Side-chain changes in a minibinder against PhoB

The starting design is a 63-residue minibinder that lays two helices against the transcriptional regulator PhoB from Methanoregulaceae, covering a target helix and a neighboring loop. All structures and outcomes here are computed, reflecting a model's assessment of the interface rather than any measurement.

Target sequence: MVTISIIDDDSYIVEIFTLTFERAGYSVLSYTDPLHALRDLPGHNPCLIILDLMMTPITGLQFLDRWKTLDPPRSVPVVILSAWDVSPADREKYAREITRIIRKPVLPKALLGIVRELCPAGQDTESPL

Starting design: HIPTLRDVTLDFLDELDRADDENSSSSEEEKIEIYLRLLAEYRPKAAKADRNVAAARGGLPPQ

Co-folded model of the target and the binder:
């Protein structure tokens, strides 16, 4: 079972993407509180983190600041969702952490396509198990 | 009964799927416009459902 993590303080967006991924055969760890995600995610092994930038009480970039200091370092791909362009300075500063930046709005099926590209082990509907 | 957040979201996704089928030749921009319209329509329903779940748990109401 391939696990996708979603960190976004908009609970409806989280529910939309969670259902989209679950129906495609993924397990989902969803967080509407980025501080909870920082405490909980190190105990899990997600294939991918989908991270919104405009959150409270900390932003997605502040999440990355703490995430990148974990020991041992995490190599989990991070896909950023952002309503705004990410500045060239921020792109350079977080170049090693960010795998992909996607502008919002993004269609659920389009995001699923990116998840399948980065985490191809998603289950088919015809799984023999 | 009172729809859950999951119920509201399933209805949204079903309606989005139907729109995608009916507009399969539409540009990505047109598909995004449809998505945003449906999202705006469903957000109030989702907000109500979300508050009802919090109240039903018997915990402190969200502030």

Binder helix 1 covers target Ile16 and Leu19, with salt bridges on either side. Helix 2 spans target Pro105 to Pro108, rests against target Tyr12 and pairs with target Asp10. Each round modifies the incumbent, the best design so far.

Round 1, L39A/Y42F, leaves predicted binding about the same, and the starting design stays. In helix 2, Ala39 gives up the leucine's contact with target Tyr12, while Phe42 keeps the tyrosine's and also reaches target Ile16. The effects may be small or may cancel.

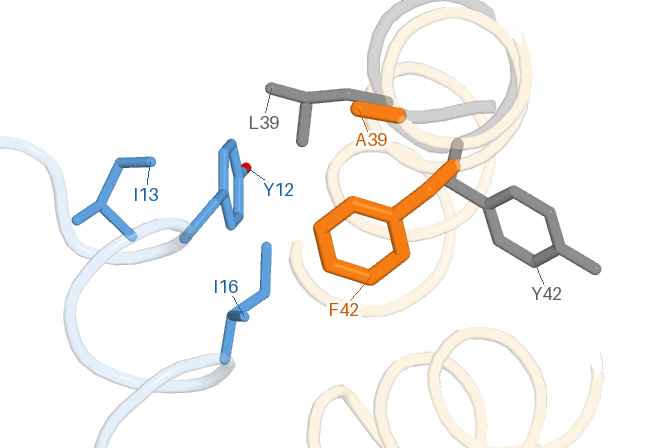
Y42F and L39A near target Tyr12, Ile13 and Ile16, with old side chains gray, new ones orange and target residues blue. In every panel, a dashed line is a polar contact in that particular model; some don't hold up in repeat predictions, and the text doesn't count them.

Round 2, F12E/A46S, is far less likely to bind, by the model. Binder Phe12 had covered target Ile16, and Ala46 had met target Tyr12. The variant cannot be placed reliably, plausibly because a charge is costly against a hydrophobic surface.

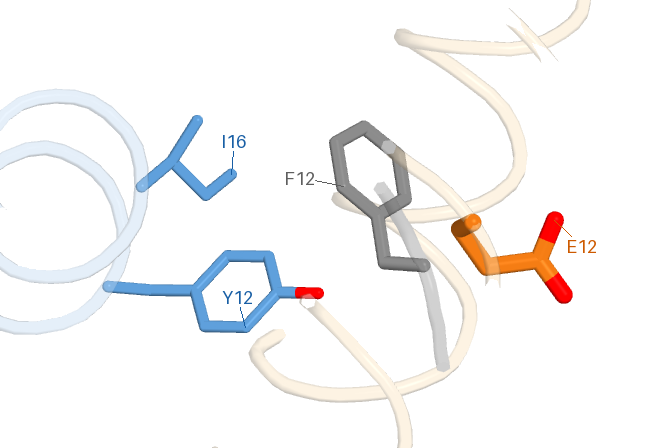
F12E beside target Tyr12 and Ile16.

With T9S/L16E in round 3, predicted binding is far weaker, and no dependable arrangement emerges. In helix 1, Thr9 had nestled among target Tyr12, Glu15, Ile16 and Leu19, and Leu16 against target Pro108. Both changes reduce nonpolar surface, so either could be responsible.

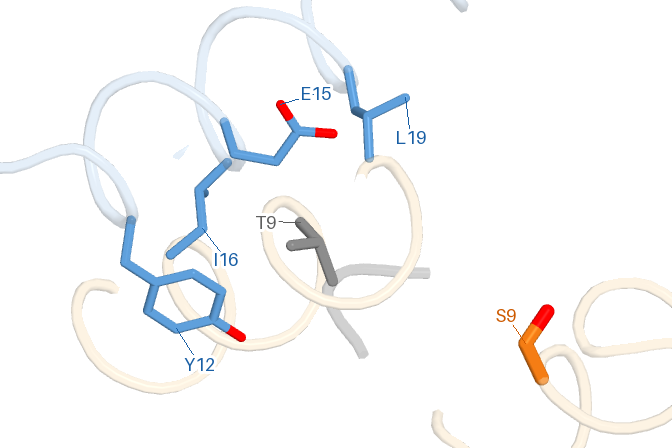
T9S, overlaid on the earlier design's pose, with target Tyr12, Glu15, Ile16 and Leu19.

Round 4, D20L/D50E, is expected to be a far stronger binder and becomes the incumbent. In helix 1, Leu20 trades the aspartate's salt bridge to target Lys109 for a glancing contact with target Leu107. In helix 2, the longer Glu50 retains a hydrogen bond to target Ser11. These contacts do not explain so large a gain.

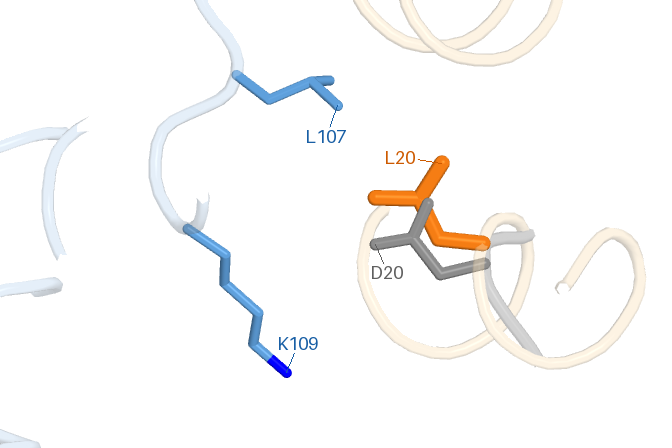
D20L with target Leu107 and Lys109.

In round 5, T9I/R43Q weakens predicted binding. Binder Ile9 keeps the threonine's contacts except with target Tyr12. Gln43, in helix 2, lies against that ring, and the arginine's salt bridge to target Asp10 is gone. The missing charge pair is one plausible cause.

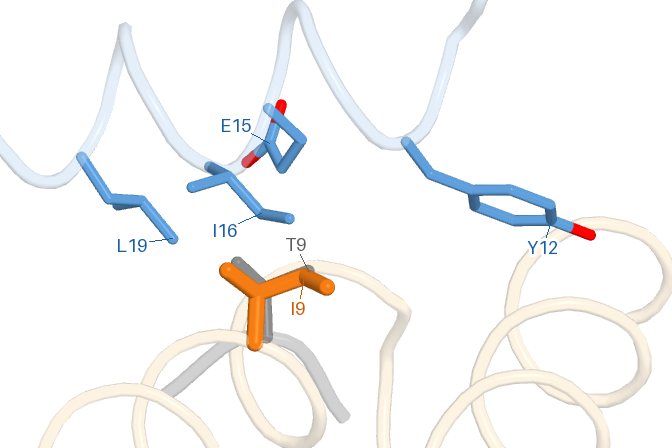
T9I among target Tyr12, Glu15, Ile16 and Leu19.

Round 6 brings Y35T/R43E, and the design is less likely to bind, by the model. Tyr35, in helix 2, had spanned target Pro105, Leu107 and Pro108, whereas threonine reaches only the leucine. Binder Glu43 loses the bridge to target Asp10 and may repel it.

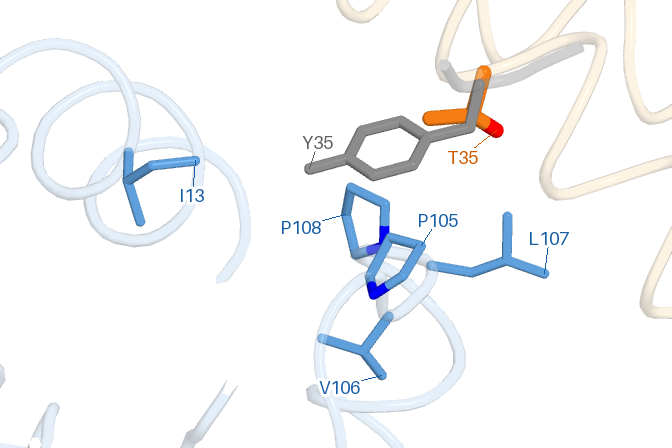
Y35T facing target Pro105 to Pro108.

Predicted binding is essentially unchanged by L10I/Y35A in round 7, so the incumbent stands. In helix 1, Ile10 meets target Leu19 as leucine did, while binder Ala35 only grazes target Leu107. The tyrosine's broad contact appears dispensable, unless Ile10 compensates for it.

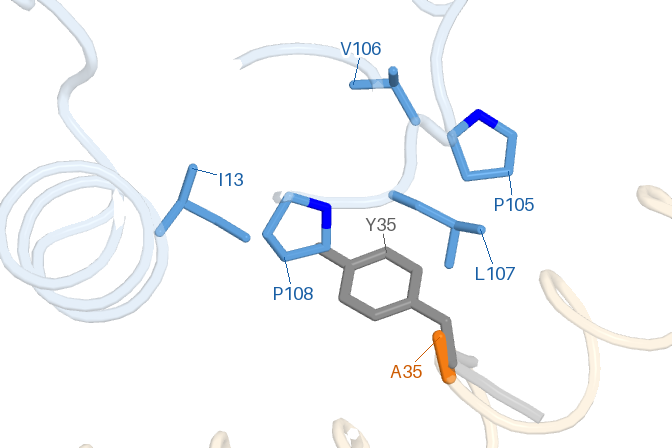
Y35A facing target Pro105 to Pro108.

Round 8, L13G/L36I, is expected to be a weaker binder. Gly13 loses the leucine's contact with target Leu19, whereas position 36 in helix 2 still meets target Pro105. Glycine seems the likelier cause, since it removes packing and can loosen helix 1.

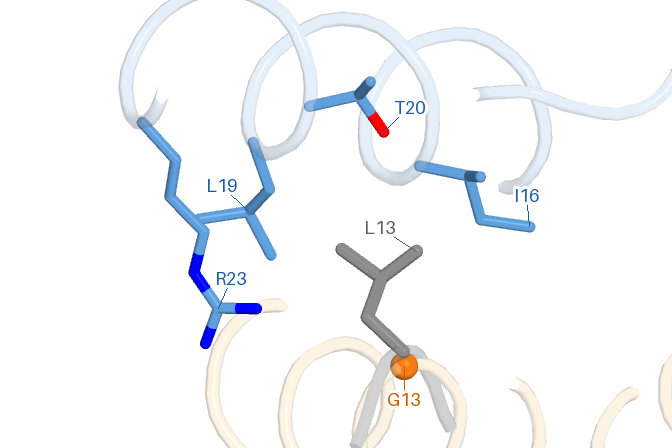
L13G near target Ile16, Leu19, Thr20 and Arg23.

For L20M/R43H in round 9, predicted binding is weaker. Binder Met20 sits more fully against target Leu107, and His43 replaces the salt bridge to target Asp10 with a hydrogen bond while contacting target Tyr12 and Ile13. The added packing may not repay the loss of charge, as histidine is mostly neutral.

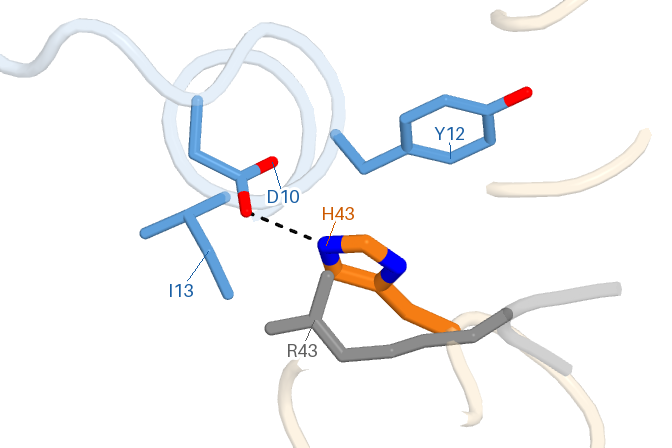
R43H with target Asp10, Tyr12 and Ile13.

R6K/Y35I, in round 10, makes the design far less likely to bind, by the model. Lys6 in helix 1 stays against target Leu19 but loses the arginine's bridges to target Glu15 and Glu22, suggesting that arginine's reach and forked tip matter. Binder Ile35 also lets go of target Pro105.

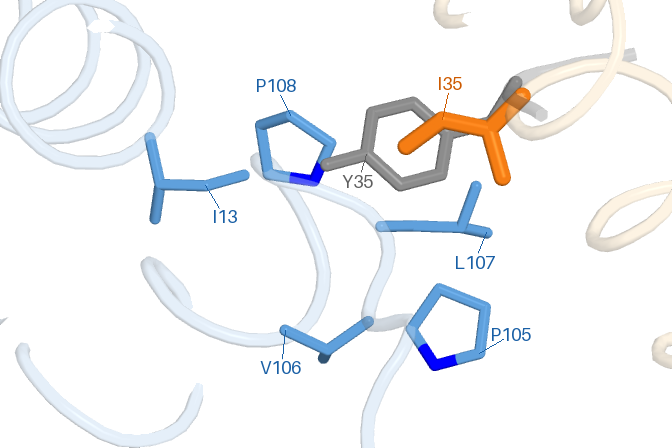
Y35I beside target Pro105 to Pro108.

Round 11, F12P/A46L, gives far weaker predicted binding, with no trustworthy placement of the binder. Proline removes the ring that covered target Ile16 and probably distorts helix 1. Leucine may fit poorly where alanine met target Tyr12, though its share is unknown.

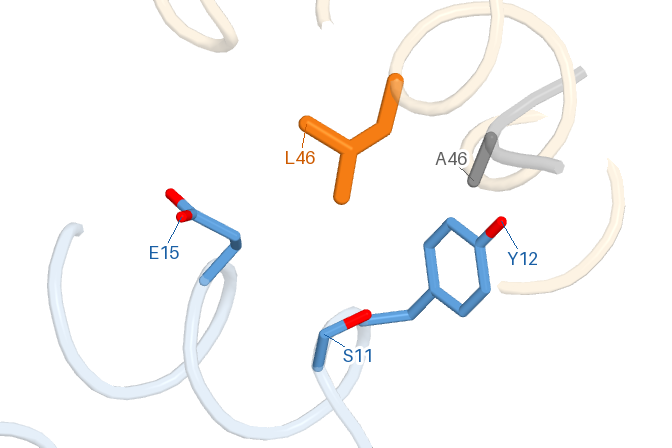
A46L near target Ser11, Tyr12 and Glu15.

A far weaker binder is expected from T9Y/L36W in round 12, and the model settles on no clear complex. Binder Thr9 had fitted against the target helix around Ile16, and binder Leu36 against target Pro105. Large aromatic rings may overfill these sites.

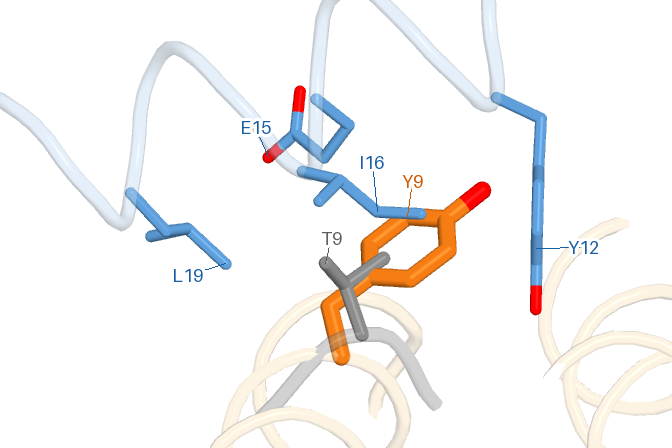
T9Y among target Tyr12, Glu15, Ile16 and Leu19.

In round 13, Y35V/Y42F weakens predicted binding. Binder Val35 keeps only target Leu107, while Phe42 again adds target Ile16. Because Y42F and Y35A each appeared in a neutral pair, the fault may lie with valine's beta-branched shape, which suits helices poorly.

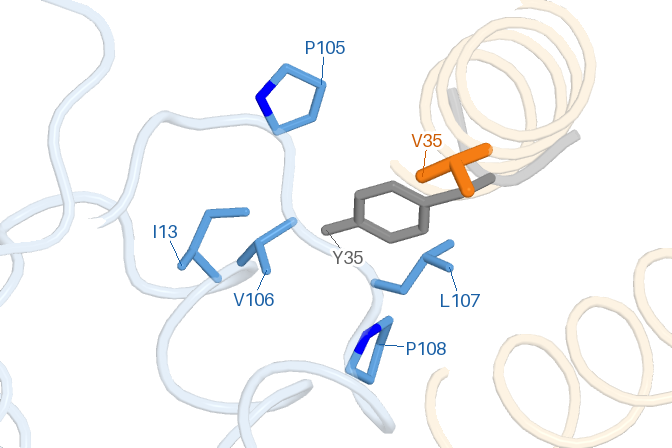
Y35V facing target Pro105 to Pro108.

Round 14, L13Q/R43E, is less likely to bind, by the model. Binder Gln13 stays against target Leu19 and adds hydrogen bonds to target Thr20, Arg23 and the Ile16 backbone. Any benefit seems outweighed by binder Glu43, which again forfeits the bridge to target Asp10.

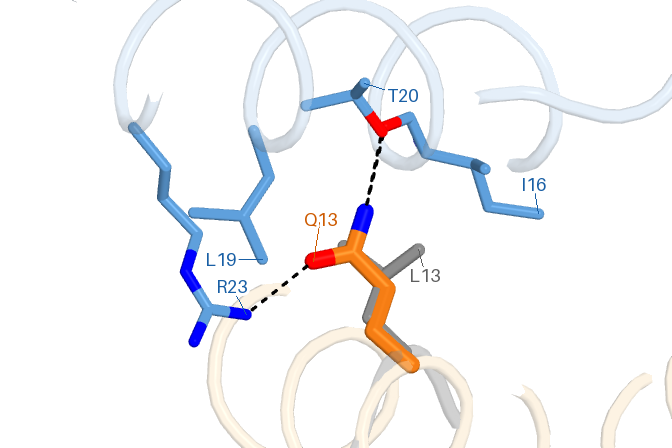
L13Q with target Ile16, Leu19, Thr20 and Arg23.

With Y35I/R43W in round 15, predicted binding is far weaker. Binder Ile35 loses target Pro105, and Trp43 leans on target Tyr12 instead of pairing with target Asp10. Branching at one site and lost charge at the other may compound each other.

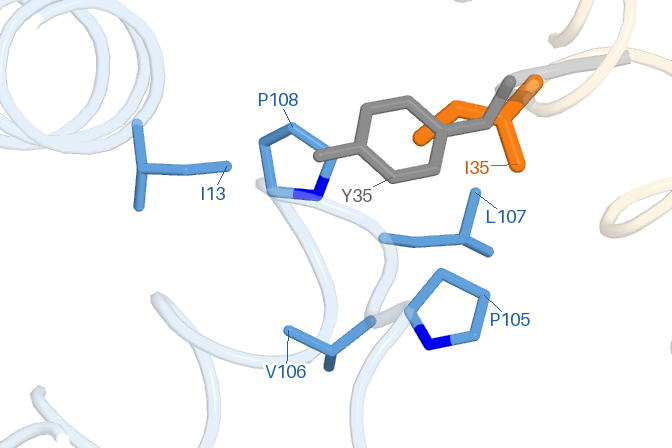
Y35I with target Ile13 and Pro105 to Pro108.

Round 16, L39E/A46M, is about as likely to bind as the incumbent, by the model, and is not kept. Binder Glu39 leaves target Tyr12 and only brushes target Ile13 and Ile16, while Met46 holds target Tyr12 and extends to Ile16. Position 46 apparently has room for a longer, flexible side chain.

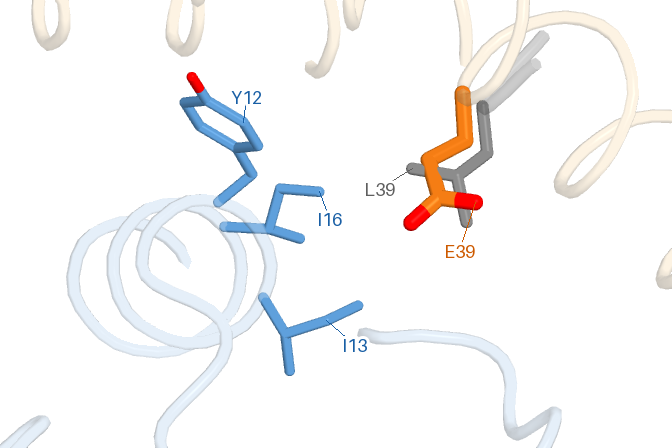
L39E near target Tyr12, Ile13 and Ile16.

In round 17, E41G/K48Q makes predicted binding far stronger, and both changes are kept. Neither helix 2 position contacts the target consistently, before or after. Elsewhere, binder Tyr42 gains target Ile16, and Glu50 lies against and hydrogen bonds to target Tyr12, which binder Thr9 and Leu39 release. A small adjustment of the helix is possible, but the contacts do not establish the cause.

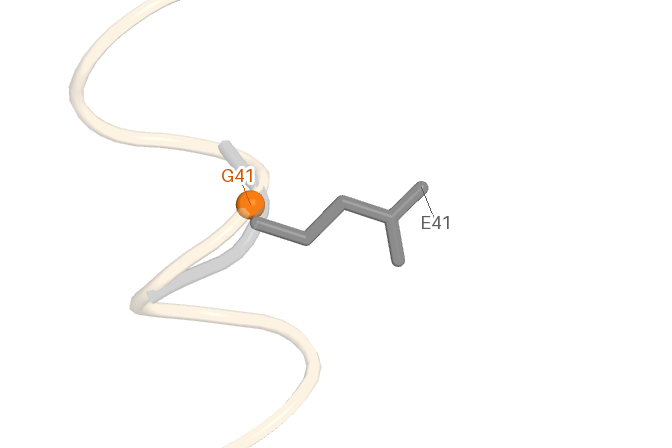
E41G, with no target residue near enough to be drawn.

The best design overall carries D20L/E41G/K48Q/D50E and is expected to be a far stronger binder than the start, with a confidently modelled interface.

Final design: HIPTLRDVTLDFLDELDRALDENSSSSEEEKIEIYLRLLAGYRPKAAQAERNVAAARGGLPPQ

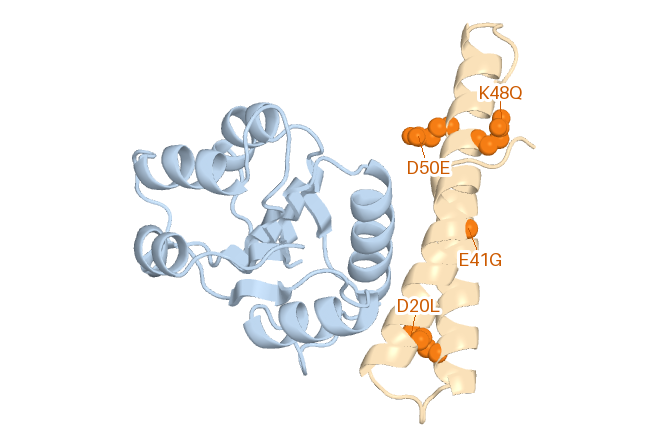
The final complex, with the target pale blue, the binder pale orange and side chains that differ from the start as orange spheres.

The predictions favor a binder whose first helix covers target Ile16, Leu19 and Pro108 with a compact Thr9 and nonpolar side chains at 10, 12, 13 and 16. On the second helix, aliphatic residues at 32 and 36 meet the target loop around Pro105, while an aromatic at 42 and alanine or possibly methionine at 46 meet target Tyr12. Around these, binder Arg6 pairs with target Glu15 and Glu22, Arg43 with target Asp10, and Asp14 and Asp17 with target Arg23 and Lys109, respectively. Binder Leu20 with Glu50, and Gly41 with Gln48, are favored as pairs, while position 39 appears tolerant.

Because changes always came in pairs, single-position lessons remain inferences. With that limit, the predictions favor keeping both interface arginines and avoiding acids at binder positions 12 and 16, proline or glycine in the contact face of helix 1, bulky aromatics at 9 and 36, and beta-branched residues at 35.